Substitutions in an antibody Fv modelled against Pcc1

The target is transcription factor Pcc1 from a Candidatus Aenigmatarchaeota archaeon.

Target sequence: MHEATLILKCSRPELVKQSLEPDIKNDETVETVLNVKNDVLEIVIKSKKLNYLKAVINSYISTVNMLEEVDKIG

Starting Fv, numbered sequentially along each chain: VH: DVQLQESGPSLVKPSQTLSLTCSVTGDSGSFPGVSWIRKFPGNRLEYMGYVDYGGSTHYNPSLKSRISITRDTSKNQYYLDLNSVTTEDTATYYCANYFDAYWGQGTLVTVSA VL: DIVLTQSPATLSVTPGNSVSLSCRASQSVGRLVHWYQQKSHESPRLLIKAAELRFSGIPSRFSGSGSGTDFTLSINSVETEDFGMYFCQQGYKKPRTFGGGTKLEIK

Computed backbone of the complex, before any changes:
Amino acid sequence: MHEATLILKCSRPELVKQSLEPDIKNDETVETVLNVKNDVLEIVIKSKKLNYLKAVINSYISTVNMLEEVDKIG
Amino acid sequence: DVQLQESGPSLVKPSQTLSLTCSVTGDSGSFPGVSWIRKFPGNRLEYMGYVDYGGSTHYNPSLKSRISITRDTSKNQYYLDLNSVTTEDTATYYCANYFDAYWGQGTLVTVSA
Amino acid sequence: DIVLTQSPATLSVTPGNSVSLSCRASQSVGRLVHWYQQKSHESPRLLIKAAELRFSGIPSRFSGSGSGTDFTLSINSVETEDFGMYFCQQGYKKPRTFGGGTKLEIK
Repeated sequence: MHEATLILKCSRPELVKQSLEPDIKNDETVETVLNVKNDVLEIVIKSKKLNYLKAVINSYISTVNMLEEVDKIG
Repeated sequence: DVQLQESGPSLVKPSQTLSLTCSVTGDSGSFPGVSWIRKFPGNRLEYMGYVDYGGSTHYNPSLKSRISITRDTSKNQYYLDLNSVTTEDTATYYCANYFDAYWGQGTLVTVSA
Repeated sequence: DIVLTQSPATLSVTPGNSVSLSCRASQSVGRLVHWYQQKSHESPRLLIKAAELRFSGIPSRFSGSGSGTDFTLSINSVETEDFGMYFCQQGYKKPRTFGGGTKLEIK
């Protein structure tokens, strides 16, 4: 079981979690859990296949970055 | 960036199966699933369903057992099959990434005798 | 299914003026309303996620608000590139559903 933990600074981490969480599925192949700690969104991803882990990591980083990029500038 | 592109026939006869392909490129060439959405004449949008990277599917109940969404992860392709089509299935069909942030260009499929 | 009602169906505006587009849900969806723009001959583009989170690359003149059943997309100082269709989508309950759209057109 491969595992990655993403620690992402977010100005509004609970809102970001709420926007993503309904689409998360935990199954035999991929498990994802989102946690909020202060100004940090923690994403824990476990997968039996490294390619799946890579794909899920990329998807979350890309989406969270797009949601937060405007706030960083402002 | 992620790019999605729908492909398949533009004309399908009633009672046949509509089969479409979503090809995904960019962003390392892999991501965890695809949604299918269609837009009817008159701008009504319908969420058809999705398949995740693990192969689990979720379908709109309105499509009952007519719909099948599958994938080939080696090709980064996702497939939509809609069985027993009628003229009411005429629509522009889109695929979108897992969080529906990026959509393909769409492909118009006309169901006509 | 959760029904999303968008109003008005068509909104005519002179560039430079500000507008608000309404999306009302048939039951509470928390903050899980997303806004999309679709211009002629283009694919839908995500503007706002979860009522108020502006997606990267979306101009600051777009903003969203609301929770529960009533949601608003605001466009301050409309530009000519903003004309097109606007759809809301709820992501709270499956199947996900969309509003009927608001057409933003030049006055």

All structures and binding outcomes here are computed predictions, and none has been measured.

If VL p.Leu53His is introduced into the starting design, binding is predicted to weaken. Neither version settles into a reliable position on the target, so contacts cannot explain the difference. The starting design remains the running best.

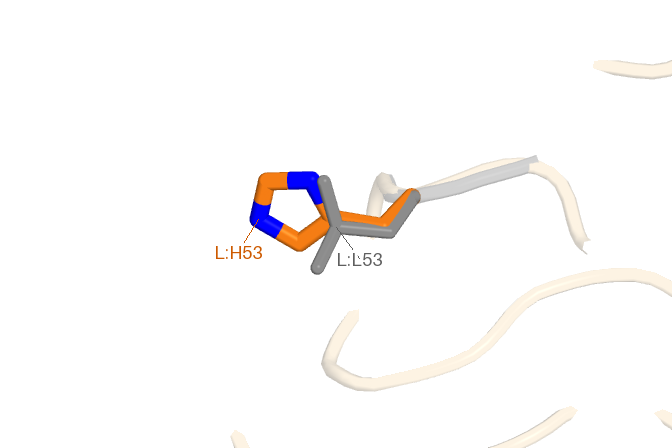
VL p.Leu53His, with the old binder overlaid on the new pose, the old side chain gray and the new one orange; target residues, blue in other close-ups, are too distant to be drawn. The close-ups each come from a single predicted structure, whose polar contacts are dashed; some don't hold up in repeat predictions, and the text doesn't count them.

Computationally, the binder carrying VH p.Asp52Gln binds favorably compared with the running best. The model now gives a credible pose, in which this CDR-H2 glutamine lies against target Lys25 and hydrogen bonds to its backbone, as well as to target Asp27 and Tyr52. A neutral amide probably suits the spot because it can donate hydrogen bonds to Asp27, which an aspartate would repel. The substitution is kept.

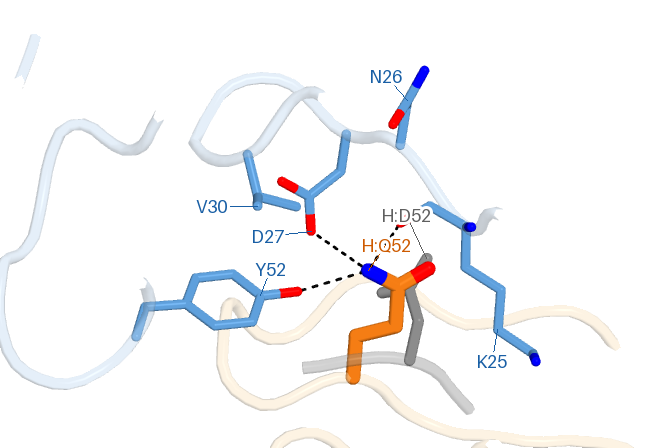
VH p.Asp52Gln with target Lys25, Asn26, Asp27, Val30 and Tyr52.

The VL p.Gly91Ala variant, set against the running best, is a stronger predicted binder. Glycine in CDR-L3 only grazes target Pro22, whereas alanine rests against it, and VL Arg96 gains a hydrogen bond to the backbone of the same proline. The added methyl group seems to fill a small gap beside the nonpolar ring. Ala91 is carried forward.

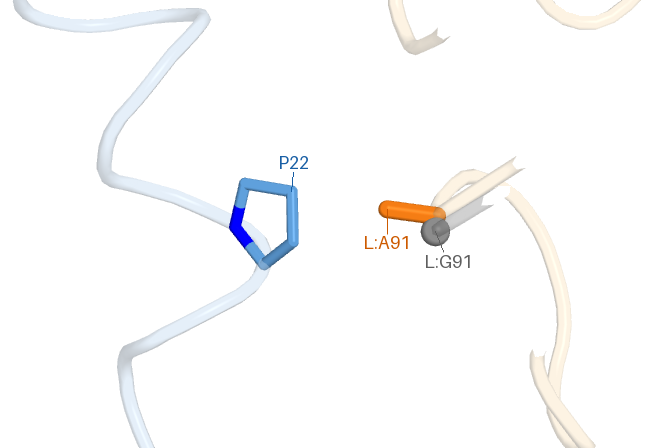
VL p.Gly91Ala with target Pro22.

If VH p.Gln52Asp/VL p.Arg96Lys is introduced, binding is expected to weaken. VH Asp52 loses the glutamine's hydrogen bonds and brings a negative charge close to target Asp27. VL Lys96 keeps the salt bridge to target Asp23 but not the arginine's bond to the Pro22 backbone, and VL Ala91 loses its contact with that proline. The pair undoes interactions from both previous steps, so either substitution may contribute. Neither is kept.

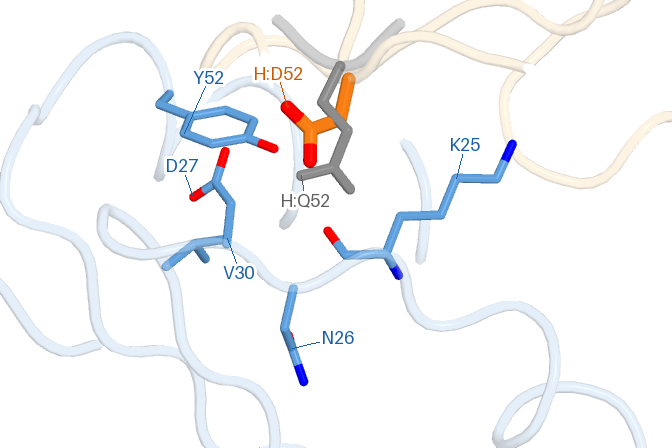
VH p.Gln52Asp with target Lys25, Asn26, Asp27, Val30 and Tyr52.

Computationally, the binder carrying VH p.Gly54Asp binds very unfavorably compared with the running best. The CDR-H2 glycine only brushes target Thr29 and Tyr52. Aspartate hydrogen bonds to the first and leans on the second, but it also sits near target Asp27, which loses its hydrogen bonds to VH Gln52 and Ser56. Repulsion probably costs more than the new contacts return, and the loop may also need glycine's flexibility. Gly54 stays.

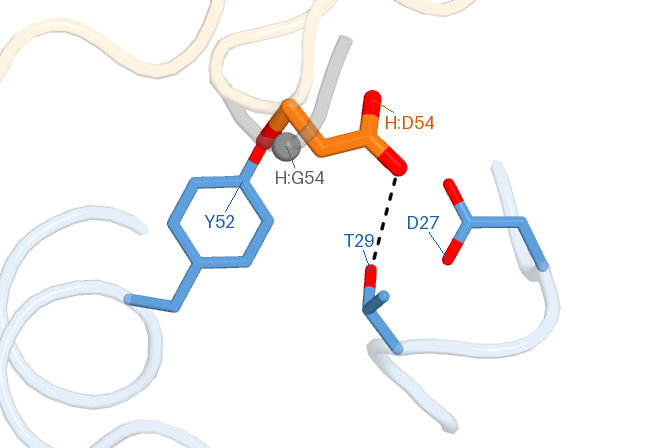
VH p.Gly54Asp with target Asp27, Thr29 and Tyr52.

The VH p.Ser28Asn/p.Tyr53His variant is a weaker predicted binder than the running best. In CDR-H1, Ser28 has a faint contact with target Asn58, and asparagine has no consistent partner. In CDR-H2, histidine keeps the tyrosine's contact with target Tyr52 and adds Ala55. However, VH Gln52 loses its bond to target Asp27, and VH Tyr98 loses part of its hold on target Lys25. These indirect losses may explain the result, and the pair is dropped.

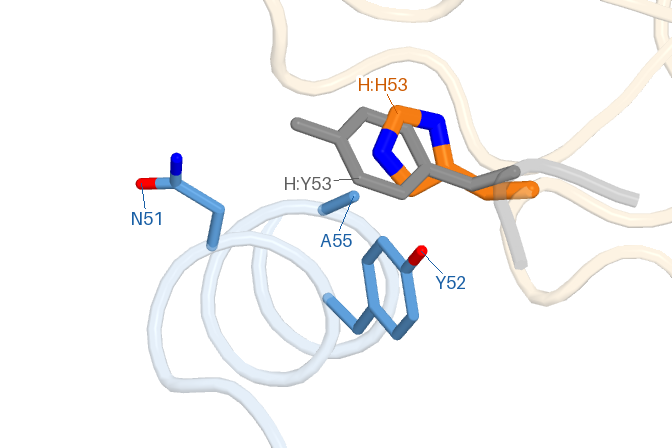
VH p.Tyr53His with target Asn51, Tyr52 and Ala55.

If VH p.Pro32Asp is introduced, modelled binding weakens. The CDR-H1 proline sits against Ala55 and Ser59 on a target helix, while aspartate contacts Val56 and hydrogen bonds to Ser59. Although VH Tyr98 gains a bond to the target Asp23 backbone, hydrogen bonds to target Ser19, Lys25 and Asp27 disappear. Proline's rigid, nonpolar ring may help seat the whole binder, and it is retained.

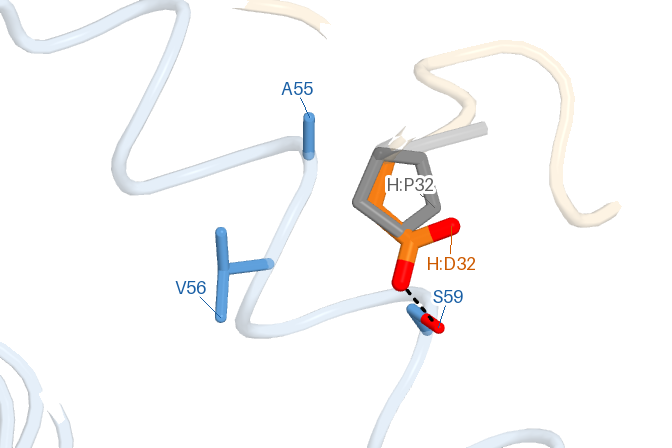
VH p.Pro32Asp with target Ala55, Val56 and Ser59.

Computationally, VH p.Tyr50Phe/VH p.Ser56Glu/VL p.Glu52Leu binds less well than the running best. VH Phe50 lacks the tyrosine's contact with target Lys25. VH Glu56 forms a salt bridge with that lysine but gives up the serine's hydrogen bond to target Asp27. In CDR-L2, VL Leu52 touches target Arg12 and Leu15 but cannot reproduce the glutamate's salt bridge to Arg12. Each substitution sacrifices something, so none can be singled out, and all are discarded.

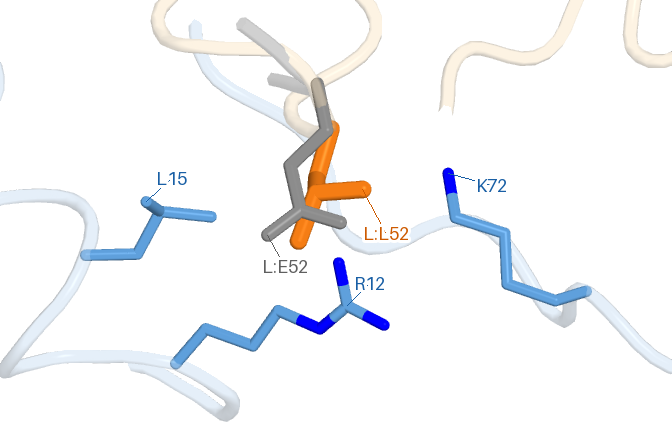
VL p.Glu52Leu with target Arg12, Leu15 and Lys72.

The VH p.Pro32Lys variant, set against the running best, is a weaker binder in the model. Lysine merely skims target Asn58 and Ser59, giving up the proline's fit against the helix. VH Tyr53 shifts off target Tyr52, and hydrogen bonds to target Ser19 and Lys25 are again lost. Since both charges fare poorly here, the loss of proline's shape is a plausible common cause. Pro32 stays.

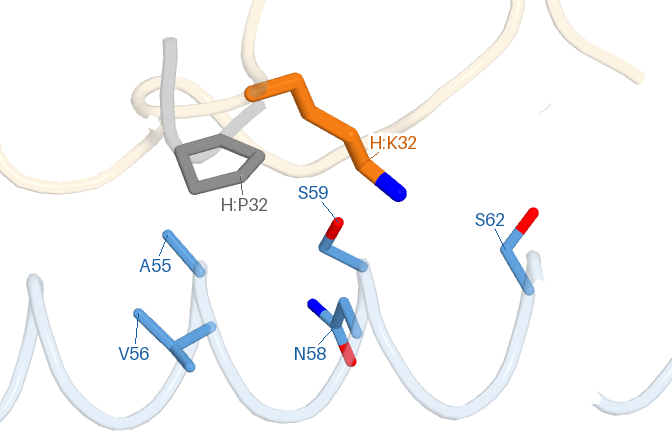
VH p.Pro32Lys with target Ala55, Val56, Asn58, Ser59 and Ser62.

If VH p.Ser30Thr/VL p.Arg54Lys is introduced, binding is predicted to improve. Threonine in CDR-H1 rests on target Ala55 just as serine does. Lysine in CDR-L2, like arginine, lies against target Glu68 and makes a main-chain hydrogen bond with it. The unchanged contacts do not explain the gain. Both substitutions join the running best.

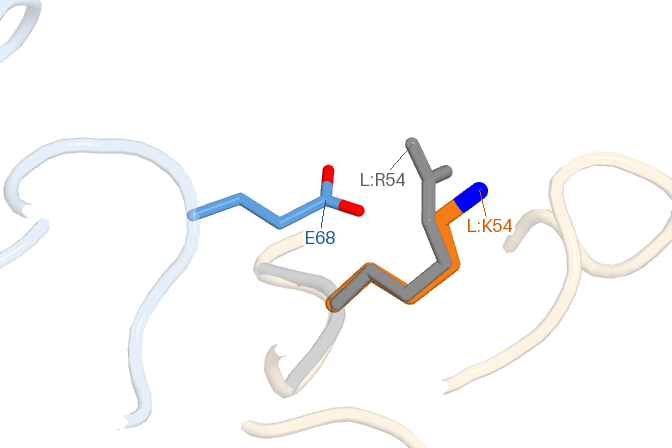
VL p.Arg54Lys with target Glu68.

Computationally, the binder carrying VH p.Phe99Gly/VL p.Ser56Val binds comparably to the running best. The CDR-H3 phenylalanine touches target Asp23, Ser59, Tyr60 and Thr63, while glycine has only glancing contact with Asp23 and Lys25. In CDR-L2, valine keeps the serine's main-chain hydrogen bond and packing with target Met66 and also reaches Glu68. Either valine offsets the loss, or the aromatic ring matters less than its contacts suggest. The running best is unchanged.

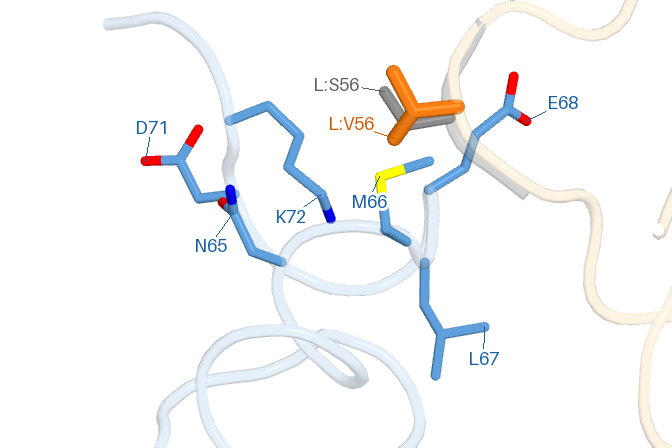
VL p.Ser56Val with target Asn65, Met66, Leu67, Glu68, Asp71 and Lys72.

The VH p.Ser56Asp/p.Phe99Gly variant is a weaker predicted binder than the running best. Glycine again forfeits the ring's contacts, and aspartate replaces the serine's hydrogen bond to target Asp27 with a like-charge encounter. Because p.Phe99Gly is tolerated in the previous step, suspicion falls on the aspartate, although the absence of VL Val56 prevents a clean comparison. Neither is adopted.

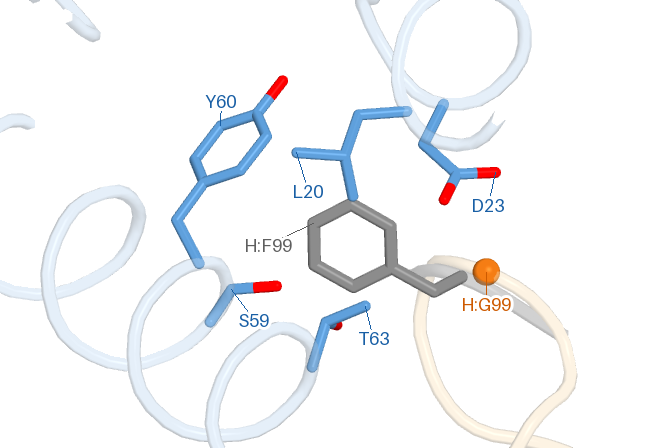
VH p.Phe99Gly with target Leu20, Asp23, Ser59, Tyr60 and Thr63.

If VH p.Pro32Phe/VH p.Gly54Asp/VL p.Ser56Val is introduced, binding is expected to weaken. Despite its bulk, VH Phe32 hardly reaches target Ala55. VH Asp54 finds a salt bridge with target Lys25 but still lies near Asp27, and VH Gln52 loses its hydrogen bonds to both. VL Val56 keeps the interactions with target Met66 and adds Leu67. The VH substitutions are the likelier causes, given the earlier steps at those positions. None of the three is kept.

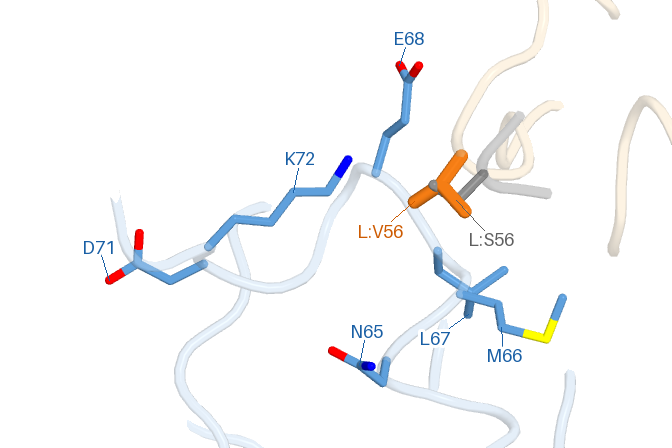
VL p.Ser56Val with target Asn65, Met66, Leu67, Glu68, Asp71 and Lys72.

Computationally, the binder carrying VH p.Phe31Val/p.Ala101Ile binds favorably compared with the running best. Position 31 in CDR-H1 stays at the fringe of target Ala55 with either residue. In CDR-H3, Ala101 has no lasting contact, whereas isoleucine reaches target Thr63 and Met66. Covering this largely nonpolar stretch of helix is a plausible source of the gain, though isoleucine is not tested alone. Both are carried forward.

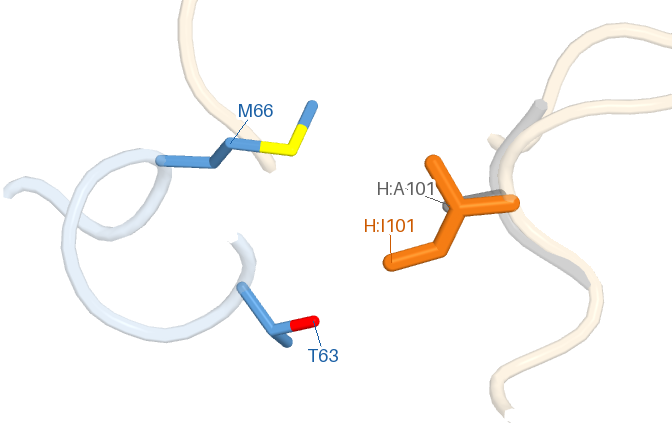
VH p.Ala101Ile with target Thr63 and Met66.

The VH p.Val31Leu/VL p.Leu53Val/VL p.Ser56Gly variant, set against the running best, is a stronger predicted binder. VH Leu31 remains peripheral. VL Val53 keeps the leucine's contact with target Leu15 and trades Val16 and Glu69 for Ser19. VL Gly56 loses the packing against target Met66 but preserves the main-chain bond. Nearby, VL Ala50 gains target Gln18, and VL Phe55 exchanges Met66 for Ser19. Smaller side chains may let CDR-L2 settle against this helix, but the individual effects are unresolved. All three are kept.

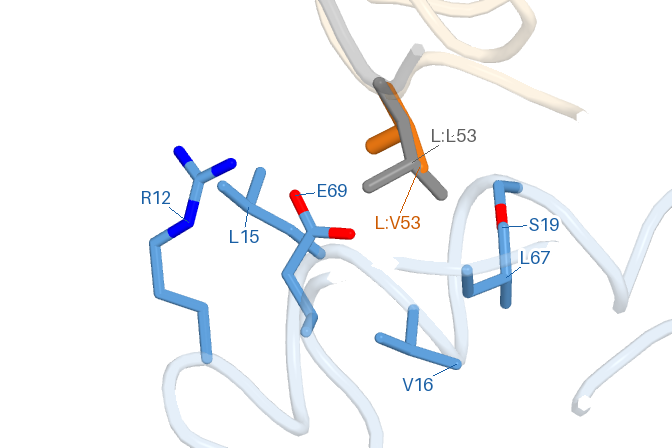
VL p.Leu53Val with target Arg12, Leu15, Val16, Ser19, Leu67 and Glu69.

If VH p.Tyr98Gln/VL p.Gly56Ser is introduced, binding is predicted to weaken sharply. In CDR-H3, glutamine retains some of the tyrosine's hydrogen bonding but neither lies against target Lys25 nor bonds to its backbone. VL Ser56 keeps the main-chain bond to target Met66, while VL Phe55 shifts from Ser19 back to Met66. Serine is present in earlier running bests, so losing the tyrosine is the likelier cause, though it is not isolated. The pair is dropped.

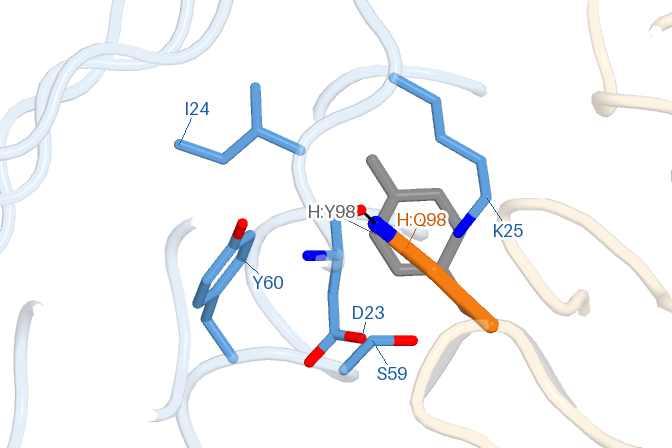
VH p.Tyr98Gln with target Asp23, Ile24, Lys25, Ser59 and Tyr60.

The best design overall carries VH p.Ser30Thr/p.Phe31Leu/p.Asp52Gln/p.Ala101Ile and VL p.Leu53Val/p.Arg54Lys/p.Ser56Gly/p.Gly91Ala. It is predicted to bind far better than the starting design, and its interface is modelled with confidence.

Its sequence is: VH: DVQLQESGPSLVKPSQTLSLTCSVTGDSGTLPGVSWIRKFPGNRLEYMGYVQYGGSTHYNPSLKSRISITRDTSKNQYYLDLNSVTTEDTATYYCANYFDIYWGQGTLVTVSA VL: DIVLTQSPATLSVTPGNSVSLSCRASQSVGRLVHWYQQKSHESPRLLIKAAEVKFGGIPSRFSGSGSGTDFTLSINSVETEDFGMYFCQQAYKKPRTFGGGTKLEIK

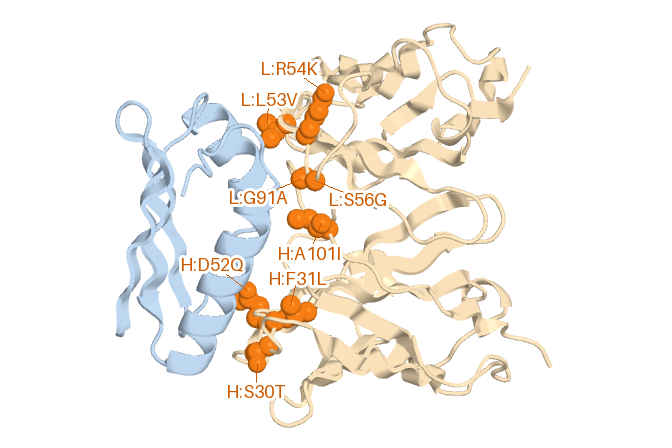
The whole final complex, with the target pale blue, the binder pale orange and the side chains that differ from the start as orange spheres.

The predictions favor a binder that grips the target from Pro22 to Asp27. Neutral hydrogen bond donors at VH Gln52 and Ser56 suit Asp27, and VH Tyr50 and Tyr98 lie against Lys25. VL Ala91 supplies a small nonpolar contact for Pro22, while VL Lys49 and Arg96 pair with Asp23. Of these, only Gln52 and Ala91 are supported by single substitutions.

On the target's helices, the predictions favor compact, mostly nonpolar side chains: VH Pro32 against Ala55, Val56 and Ser59, VH Ile101 against Thr63 and Met66, and VL Val53 against Leu15 and Ser19. VL Glu52 complements target Arg12, and VL Gly56 bonds to target Met66 through its main chain. VH Phe99 makes broad contact, but its necessity is uncertain.

The predictions argue against acidic residues at VH positions 52, 54 and 56 near target Asp27, against replacing VH Pro32 with a charged or bulky residue, and probably against removing the ring of VH Tyr98. A new hydrogen bond or salt bridge tends not to pay when it comes at the expense of the network around target Lys25 and Asp27.